# Mutating a nanobody against an Imm40 family immunity protein

Target, an Imm40 family immunity protein from an unclassified Luteibacter: MTLPSAYDDLLLNKGFSLSERFGIADIALRREDALVGADLLLHAGCVILGGDVYFKDGEHLSLAYANWFTDRKEGEDLADFVLRSHAHTVAYIANFPENAHHEALFSLVTPST

Starting binder, a 119-residue nanobody (VHH): QVKLEESGGGLVQAGRSLRLSCAASEHLSSNSIIGWFRQAPGKERESVAVITSGRRLASYADSVKGRFTISRDNAKKTLYLQMNSLKPEDTAVYYCAAQSLSNPDRPSWGQGTQVTVSS

Predicted starting complex, target first:
């Protein structure tokens, strides 16, 4: 699946690069932006395999040591998997505990083309 | 598992409107994602419009943005899709779907309702 240009724009305009602190060629998003990203991926027919959580305290990024993943079930068709993985992602991001001391950021993992 | 039943499809001329309804067998209140999907002949089923739990704003596929509106009536356990300015490209079987987090199995899908838009 080709990722939608609106998703790339979201990452560019709203994302926090993980490369400087962690050496990871990936981008994390604030909660509300990550939820928008999840919907963009759903409408593009893209599965969300899972994601990772980071903390932001000012300019400092650290690992939250929290993640989620959704594996395809045996015999599950693509439409079911896309919707179920989206639902798991939204629930995880929306319900991730708030912290008064640092803000959670979320990176989303999609299949490579 | 919630049962979903679509209605309101039919044959309509381009530029006209239709409203689809999806009746649910139980309330779809918290921690559910509900929406409308469609499948044109020879194509994959694609999302059209969704409402996520917690009353977030609805989101739409680019191809329907500004023309379609999703809504729901929780008291009637019904999801709606208002389809304005219909185009021949909107011709498809339309499905409603729901995914509950308390039942993490497969999503629930309705049987589908055919929408055919003629020139």
């Amino acid at each position: 699946m080709t990722l939608p240009s609106a998703y790339d724009d979201l990452l560019l305009n709203k994302g926090f690069s993980l490369s400087e602190r962690f050496g990871i060629a990936d981008i994390a998003l604030r909660r509300e932006d990550a939820l928008v990203g999840a919907d963009l991926l759903l409408h593009a027919g893209c599965v969300i395999l899972g994601g990772d959580v980071y903390f932001k305290d000012g300019e400092h990024l650290s690992l939250a040591y929290a993640n989620w993943f959704t594996d395809r079930k045996e015999g599950e068709d693509l439409a079911d998997f896309v919707l179920r993985s989206h639902a798991h992602t939204v629930a995880y991001i929306a319900n991730f505990p708030e912290n008064a001391h640092h803000e959670a950021l979320f990176s989303l993992v999609t299949p490579s083309t | 598992q919630v049962k979903l039943e679509e209605s309101g499809g039919g044959l309509v001329q381009a530029g006209r409107s239709l409203r689809l309804s999806c009746a649910a067998s139980e309330h779809l209140s918290s921690n559910s994602i509900i929406g409308w999907f469609r499948q044109a002949p020879g194509k994959e089923r694609e999302s059209v419009a969704v409402i996520t739990s917690g009353r977030r704003l609805a989101s739409y596929a680019d191809s329907v943005k500004g023309r379609f509106t999703i809504s729901r009536d929780n008291a009637k356990k019904t999801l709606y899709l208002q389809m304005n300015s219909l185009k021949p490209e909107d011709t498809a079987v339309y499905y409603c779907a729901a995914q509950s987090l308390s039942n993490p199995d497969r999503p629930s899908w309705g049987q589908g309702t055919q929408v055919t838009v003629s020139s």

Residues are numbered sequentially along each chain, not by an antibody scheme. All structures and outcomes here were computed, and none was measured at the bench.

The site lay mainly on two helical stretches of the target. One presented Asp39, Leu42 and His43 to binder residues Ser47, Val50 and Ser59. The other, from about Ala79 to Ala91, met the binder's Ile33, Thr52, CDR3 loop and framework, with Phe37 and Trp109 both resting on target Leu83. The starting design served as the first running best.

## CDR3 and the middle of the site

The first variant carried R106W, and its predicted binding was much weaker than that of the running best. In CDR3, Arg106 had lain against target Glu76 and formed a salt bridge with Asp80. With tryptophan there, the binder could not be placed reliably. A bulky, neutral ring was probably a poor match for this acidic patch.

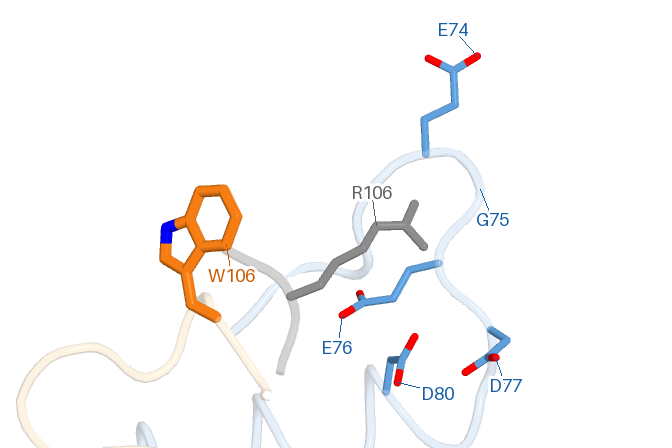
R106W near target Glu76, Asp77 and Asp80, with the old side chain in gray, the new one in orange and target residues in blue. In every panel, a dashed line is a polar contact in that particular model; the text goes by what most predictions agree on, which may be fewer bonds.

Next came I33H with V50M, which was computed to bind far more weakly than the running best. Binder Ile33 had touched target His86, Ala87 and Val90, while Val50 in CDR2 sat against Leu42 and His43. No trustworthy pose emerged. A polar ring at 33 or a longer chain at 50 could have upset this packing, but the pair did not separate the two.

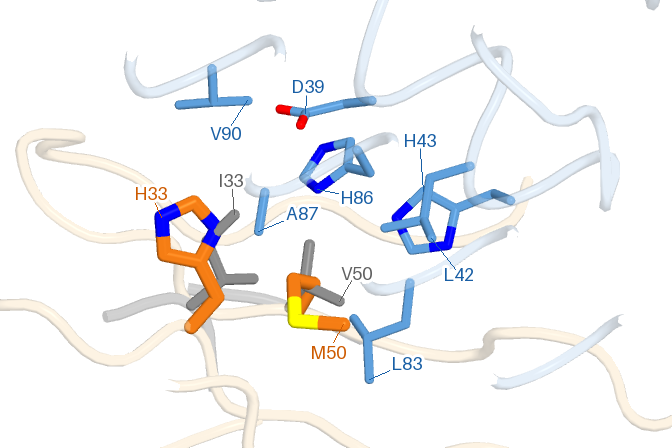
I33H and V50M with target Leu42, His43, His86, Ala87 and Val90.

For L101Q plus P107K, the prediction came back far worse than for the running best. These CDR3 positions had supplied nonpolar contacts, Leu101 to target Ala87 and Ala91, and Pro107 to Asp80 and Leu83. The variant's position on the target was uncertain. Both replacements were polar and flexible, which may have cost packing as well as loop rigidity.

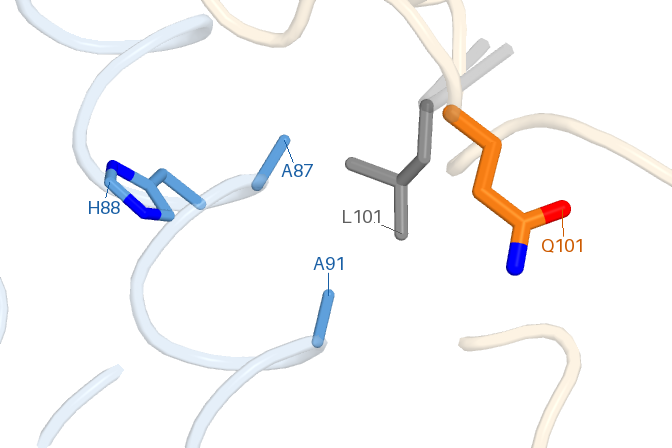
L101Q, laid onto the earlier design's pose, beside target Ala87, His88 and Ala91.

## The loops around target Val90 and Ala91

With N31L and S53A, binding was expected to increase over the running best. Position 31 in CDR1 had no consistent target contact as either residue. In CDR2, Ser53 had also lacked one, whereas Ala53 grazed target Leu35, Val90 and Ala94, a nonpolar patch suited to a methyl group.

Elsewhere, binder Ile33 picked up target Leu83, Ser47 settled against Leu42, and Asp105 gained a backbone hydrogen bond with Lys73, although Leu101 left Ala87. The benefit may have come from this small reseating, and neither mutation could be credited alone. Both were carried forward.

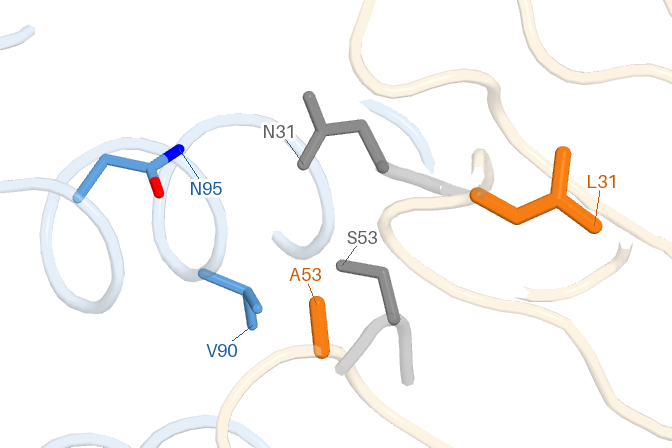
S53A and N31L with target Val90 and Asn95.

The modelled effect of L101F, judged against the new running best, was an improvement. Leucine and phenylalanine both rested on target Ala91, so the contacts alone did not explain it. Possibly the broad ring covered the helix surface around that small alanine more fully. Phe101 was kept.

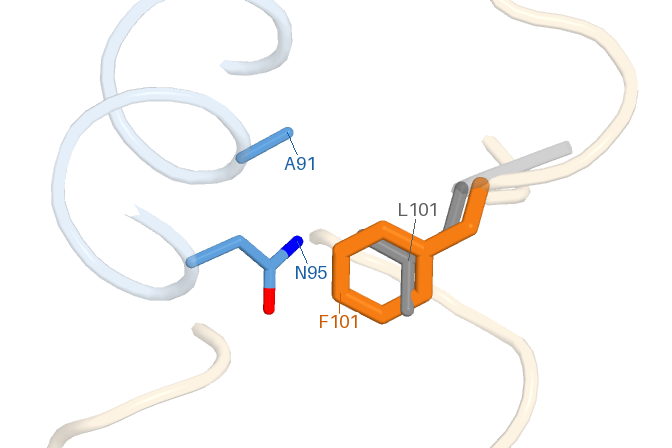
L101F beside target Ala91 and Asn95.

According to the prediction, T52I made the binder much worse at holding the target. In the running best, Thr52 of CDR2 hydrogen-bonded to target Asp39 and lay against His86 and Val90. Isoleucine retained only His86. Binder Ile33, Val50 and Arg55 also lost contact with target Ala87, His43 and Val36, respectively, while Ala61 gained His43. Threonine offers a hydroxyl to the carboxylate and a methyl to nonpolar neighbours, and the larger isoleucine, lacking that hydroxyl, apparently could not fill both roles.

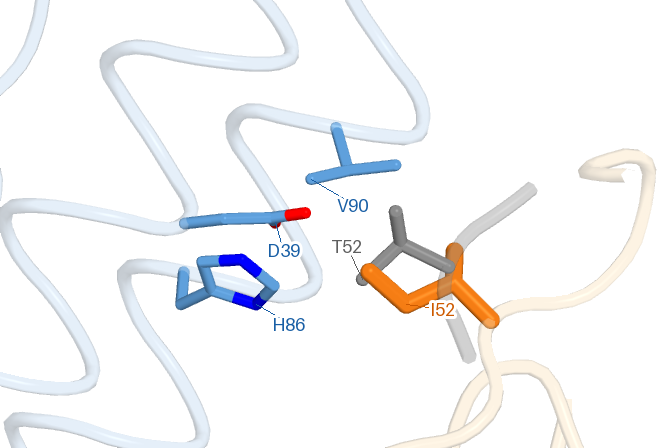
T52I among target Asp39, His86 and Val90.

In the variant combining I33F and P104G, computed binding was far weaker than in the running best. Phe33 kept isoleucine's contacts with target Leu83 and Ala87 but lost His86, and Gly104 gave up proline's faint touch on Arg84. Binder Arg45 also came off target Ala79, and Val50 off His43. The ring may have wedged the surfaces apart, or glycine may have loosened CDR3.

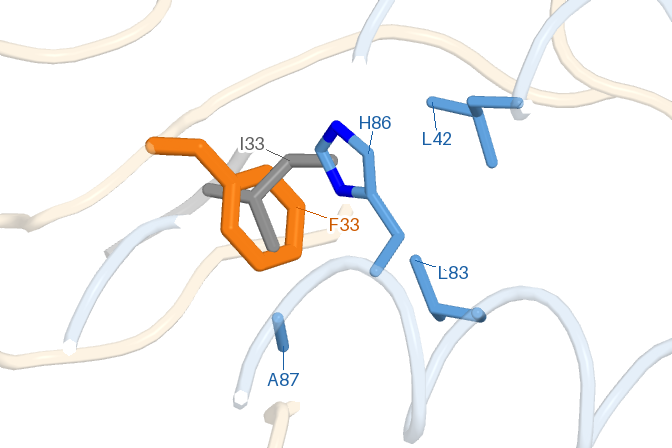
I33F with target Leu42, Leu83, His86 and Ala87.

S32I, set against the running best, gave stronger predicted binding. Ser32 in CDR1 had only skimmed target Ala87, Val90 and Ala91, whereas isoleucine packed against them. Its binder neighbour Ile33 gave up Ala87. The likely explanation was that a larger hydrophobic side chain covered a nonpolar patch that serine could hardly reach. Ile32 joined the running best.

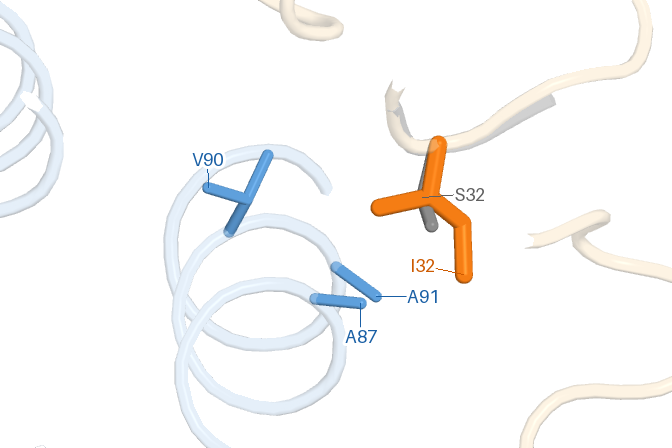
S32I beside target Ala87, Val90 and Ala91.

## Along CDR2 and CDR1

For L57M, the prediction came back about level with the running best. Neither leucine nor methionine at this CDR2 position made lasting contact with the target, consistent with a neutral swap. The running best retained Leu57.

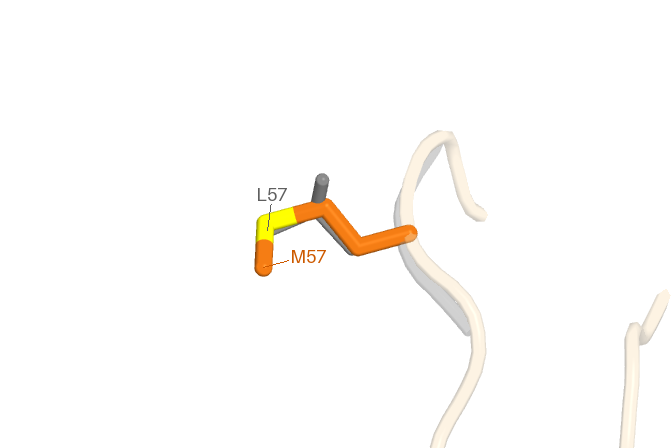
L57M, with no target residue close enough to be drawn.

Once I32L and I33P were introduced together, binding was expected to fall sharply from the running best. Binder Ile32 had covered target Ala87, Val90 and Ala91, and Ile33 had touched Leu83. The variant had no dependable pose to compare. Proline restricts the backbone and removes its amide hydrogen, so it may have distorted the end of CDR1, though leucine's different branching could also have mattered.

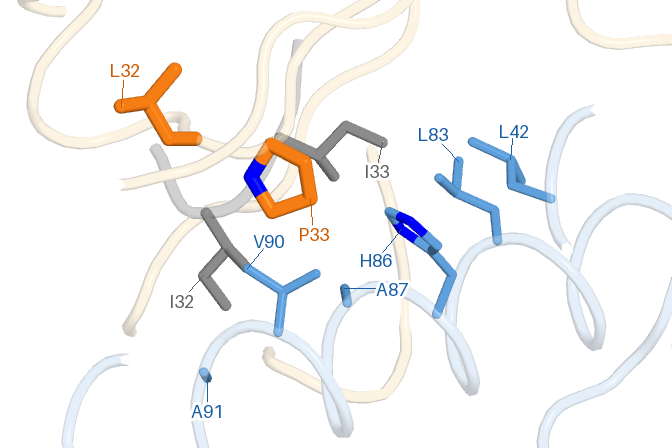
I33P and I32L, laid onto the earlier design's pose, with target Leu83, His86, Ala87, Val90 and Ala91.

The computed effect of G54A with R106K was a large reduction in binding relative to the running best. Gly54 had brushed target Leu35 and Ala94, and alanine made firmer contact with Leu35. Arg106 by now had no regular partner, and lysine just reached target Arg84.

The losses lay elsewhere: binder Thr52 gave up its hydrogen bond to target Asp39 and its contact with His86, and Phe101 left Ala91. Perhaps the CDR2 turn needed glycine's backbone freedom, or lysine sat poorly near the positive Arg84.

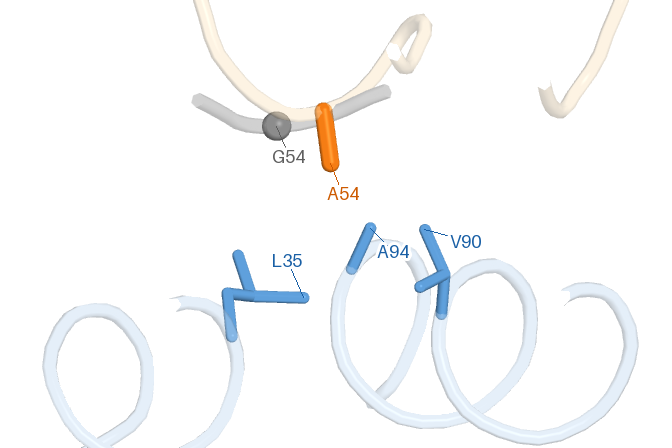
G54A near target Leu35, Val90 and Ala94.

## Around target Leu83 and His43

According to the prediction, Q99M with P107N left the binder about as good at holding the target as the running best. Gln99 had touched target Ala87, and methionine added Arg84 and His88. Asn107 kept proline's contacts with Leu83 and Arg84, and replaced its packing against Asp80 with hydrogen bonds to that residue's side chain and backbone.

Binder Arg45 and Asp105 gained salt bridges to target Asp77 and Lys73, respectively, and Pro104 gained a backbone hydrogen bond to His88. However, Thr52 lost its bond to Asp39, and Trp109 left Ala79. Those losses, along with the cost of stripping water from polar groups, may have cancelled the gains. Neither mutation was kept.

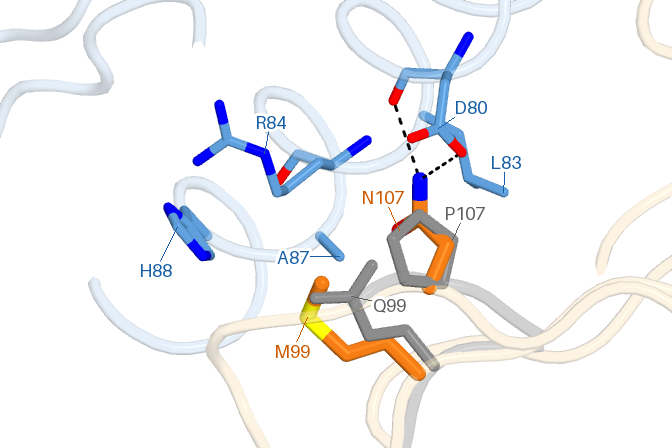
P107N and Q99M with target Asp80, Leu83, Arg84, Ala87 and His88.

In the I33T and A53S variant, modelled binding was about as strong as in the running best. Thr33 leaned on target His86 where isoleucine had met Leu83, and Ser53 skimmed the same patch as alanine. Binder Ser47 stopped packing against target Leu42. Threonine is β-branched like isoleucine, which may explain why it was tolerated, and alanine at 53 did not appear essential here. The running best was unchanged.

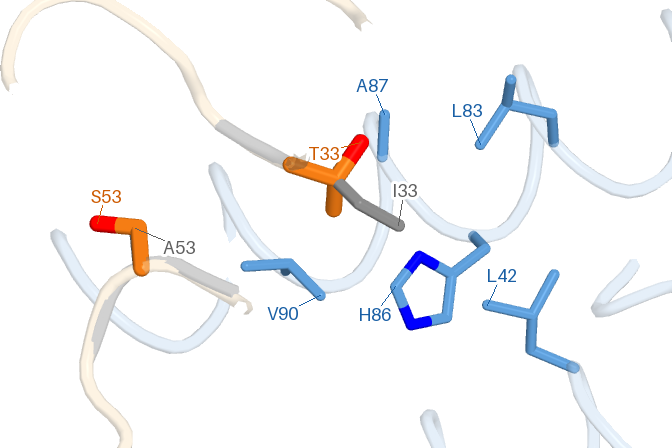
I33T and A53S with target Leu42, Leu83, His86, Ala87 and Val90.

S59T with A97P, compared with the running best, gave far weaker predicted binding. Binder Ser59 had hydrogen-bonded to target Asp39 and His43, while Ala97 at the base of CDR3 lightly touched Leu83. No convincing placement was found for the variant. An extra methyl might have crowded the polar contacts at 59, or proline might have disrupted the strand leading into CDR3.

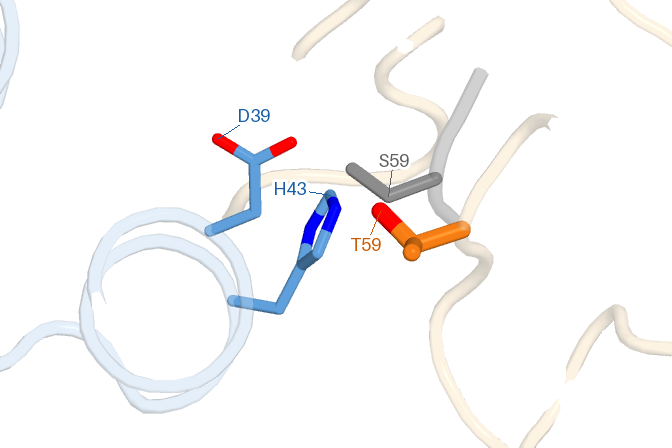
S59T, laid onto the earlier design's pose, beside target Asp39 and His43.

For L57M plus Q99V, the prediction came back better than for the running best. Position 57 again made no consistent target contact. Val99 kept glutamine's contact with target Ala87 and added Leu83. Nearby, the binder's Pro104 backbone and Asp105 gained hydrogen bonds to target His88, while Pro107 came off Asp80.

Because L57M alone had been neutral in the same background, Q99V probably supplied the gain. A compact hydrophobic residue may have fitted the helix face and let CDR3 settle against His88. Both mutations were carried forward.

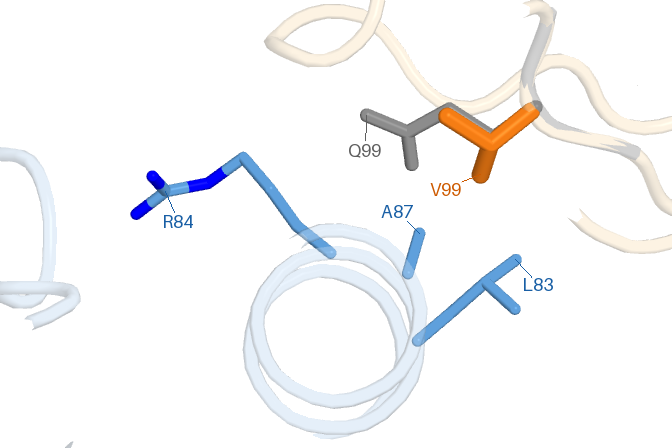
Q99V beside target Leu83, Arg84 and Ala87.

With I33W and S59D, binding was expected to drop far below the running best. Binder Ile33 had rested on target Leu83, and Ser59 had hydrogen-bonded to Asp39 and His43. The new pose was too uncertain to read. Aspartate would have put a negative charge beside target Asp39, and tryptophan may have been too large for position 33, so either could have been responsible.

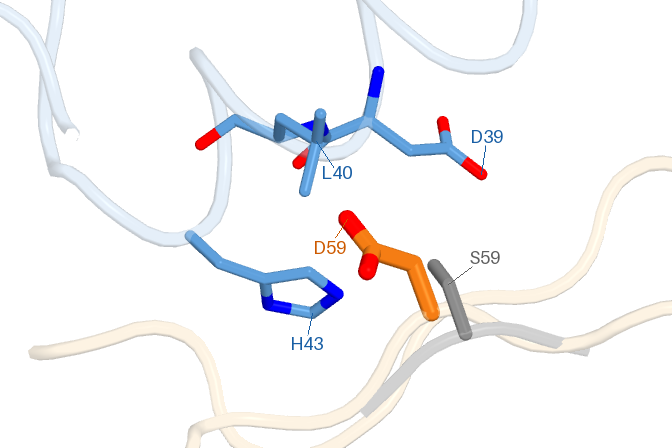
S59D, laid onto the earlier design's pose, near target Asp39, Leu40 and His43.

## The interface as a whole

The overall best design carried N31L, S32I, S53A, L57M, Q99V and L101F. It was predicted to bind far better than the start, with a confidently modelled interface.

Its sequence: QVKLEESGGGLVQAGRSLRLSCAASEHLSSLIIIGWFRQAPGKERESVAVITAGRRMASYADSVKGRFTISRDNAKKTLYLQMNSLKPEDTAVYYCAAVSFSNPDRPSWGQGTQVTVSS

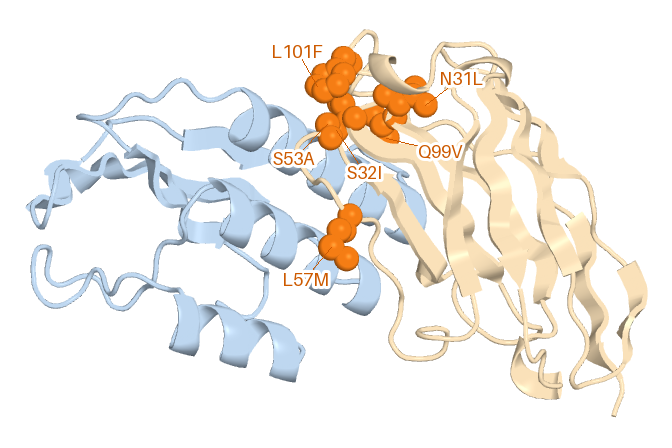
The whole final complex, with the target in pale blue, the binder in pale orange and side chains that differ from the start as orange spheres.

The predictions favored hydrophobic cover for the target's helix face at Leu83, Ala87, Val90 and Ala91. On the binder, that meant isoleucine at 32, phenylalanine at 101 and probably valine at 99, alongside the existing Phe37, Pro107 and Trp109. Position 33 appeared to suit a modest β-branched residue, since every variant with a ring there fared much worse, though each also carried another mutation.

Around target Asp39 and His43, the predictions favored keeping small hydrogen-bonding side chains, most clearly binder Thr52 and probably Ser59. Ser47 and the Arg55 salt bridge to Asp39 supported this region but were never varied. The clearest changes to avoid were swapping Thr52 for a larger nonpolar residue and putting tryptophan at 106 by the acidic patch. Paired mutations also cautioned against proline at 33 or 97, an acid at 59, and replacing Gly54. Extra polar contacts did not by themselves ensure better predicted binding, and the best-supported gains came from fitting nonpolar side chains to the helix while leaving the Asp39 and His43 network intact.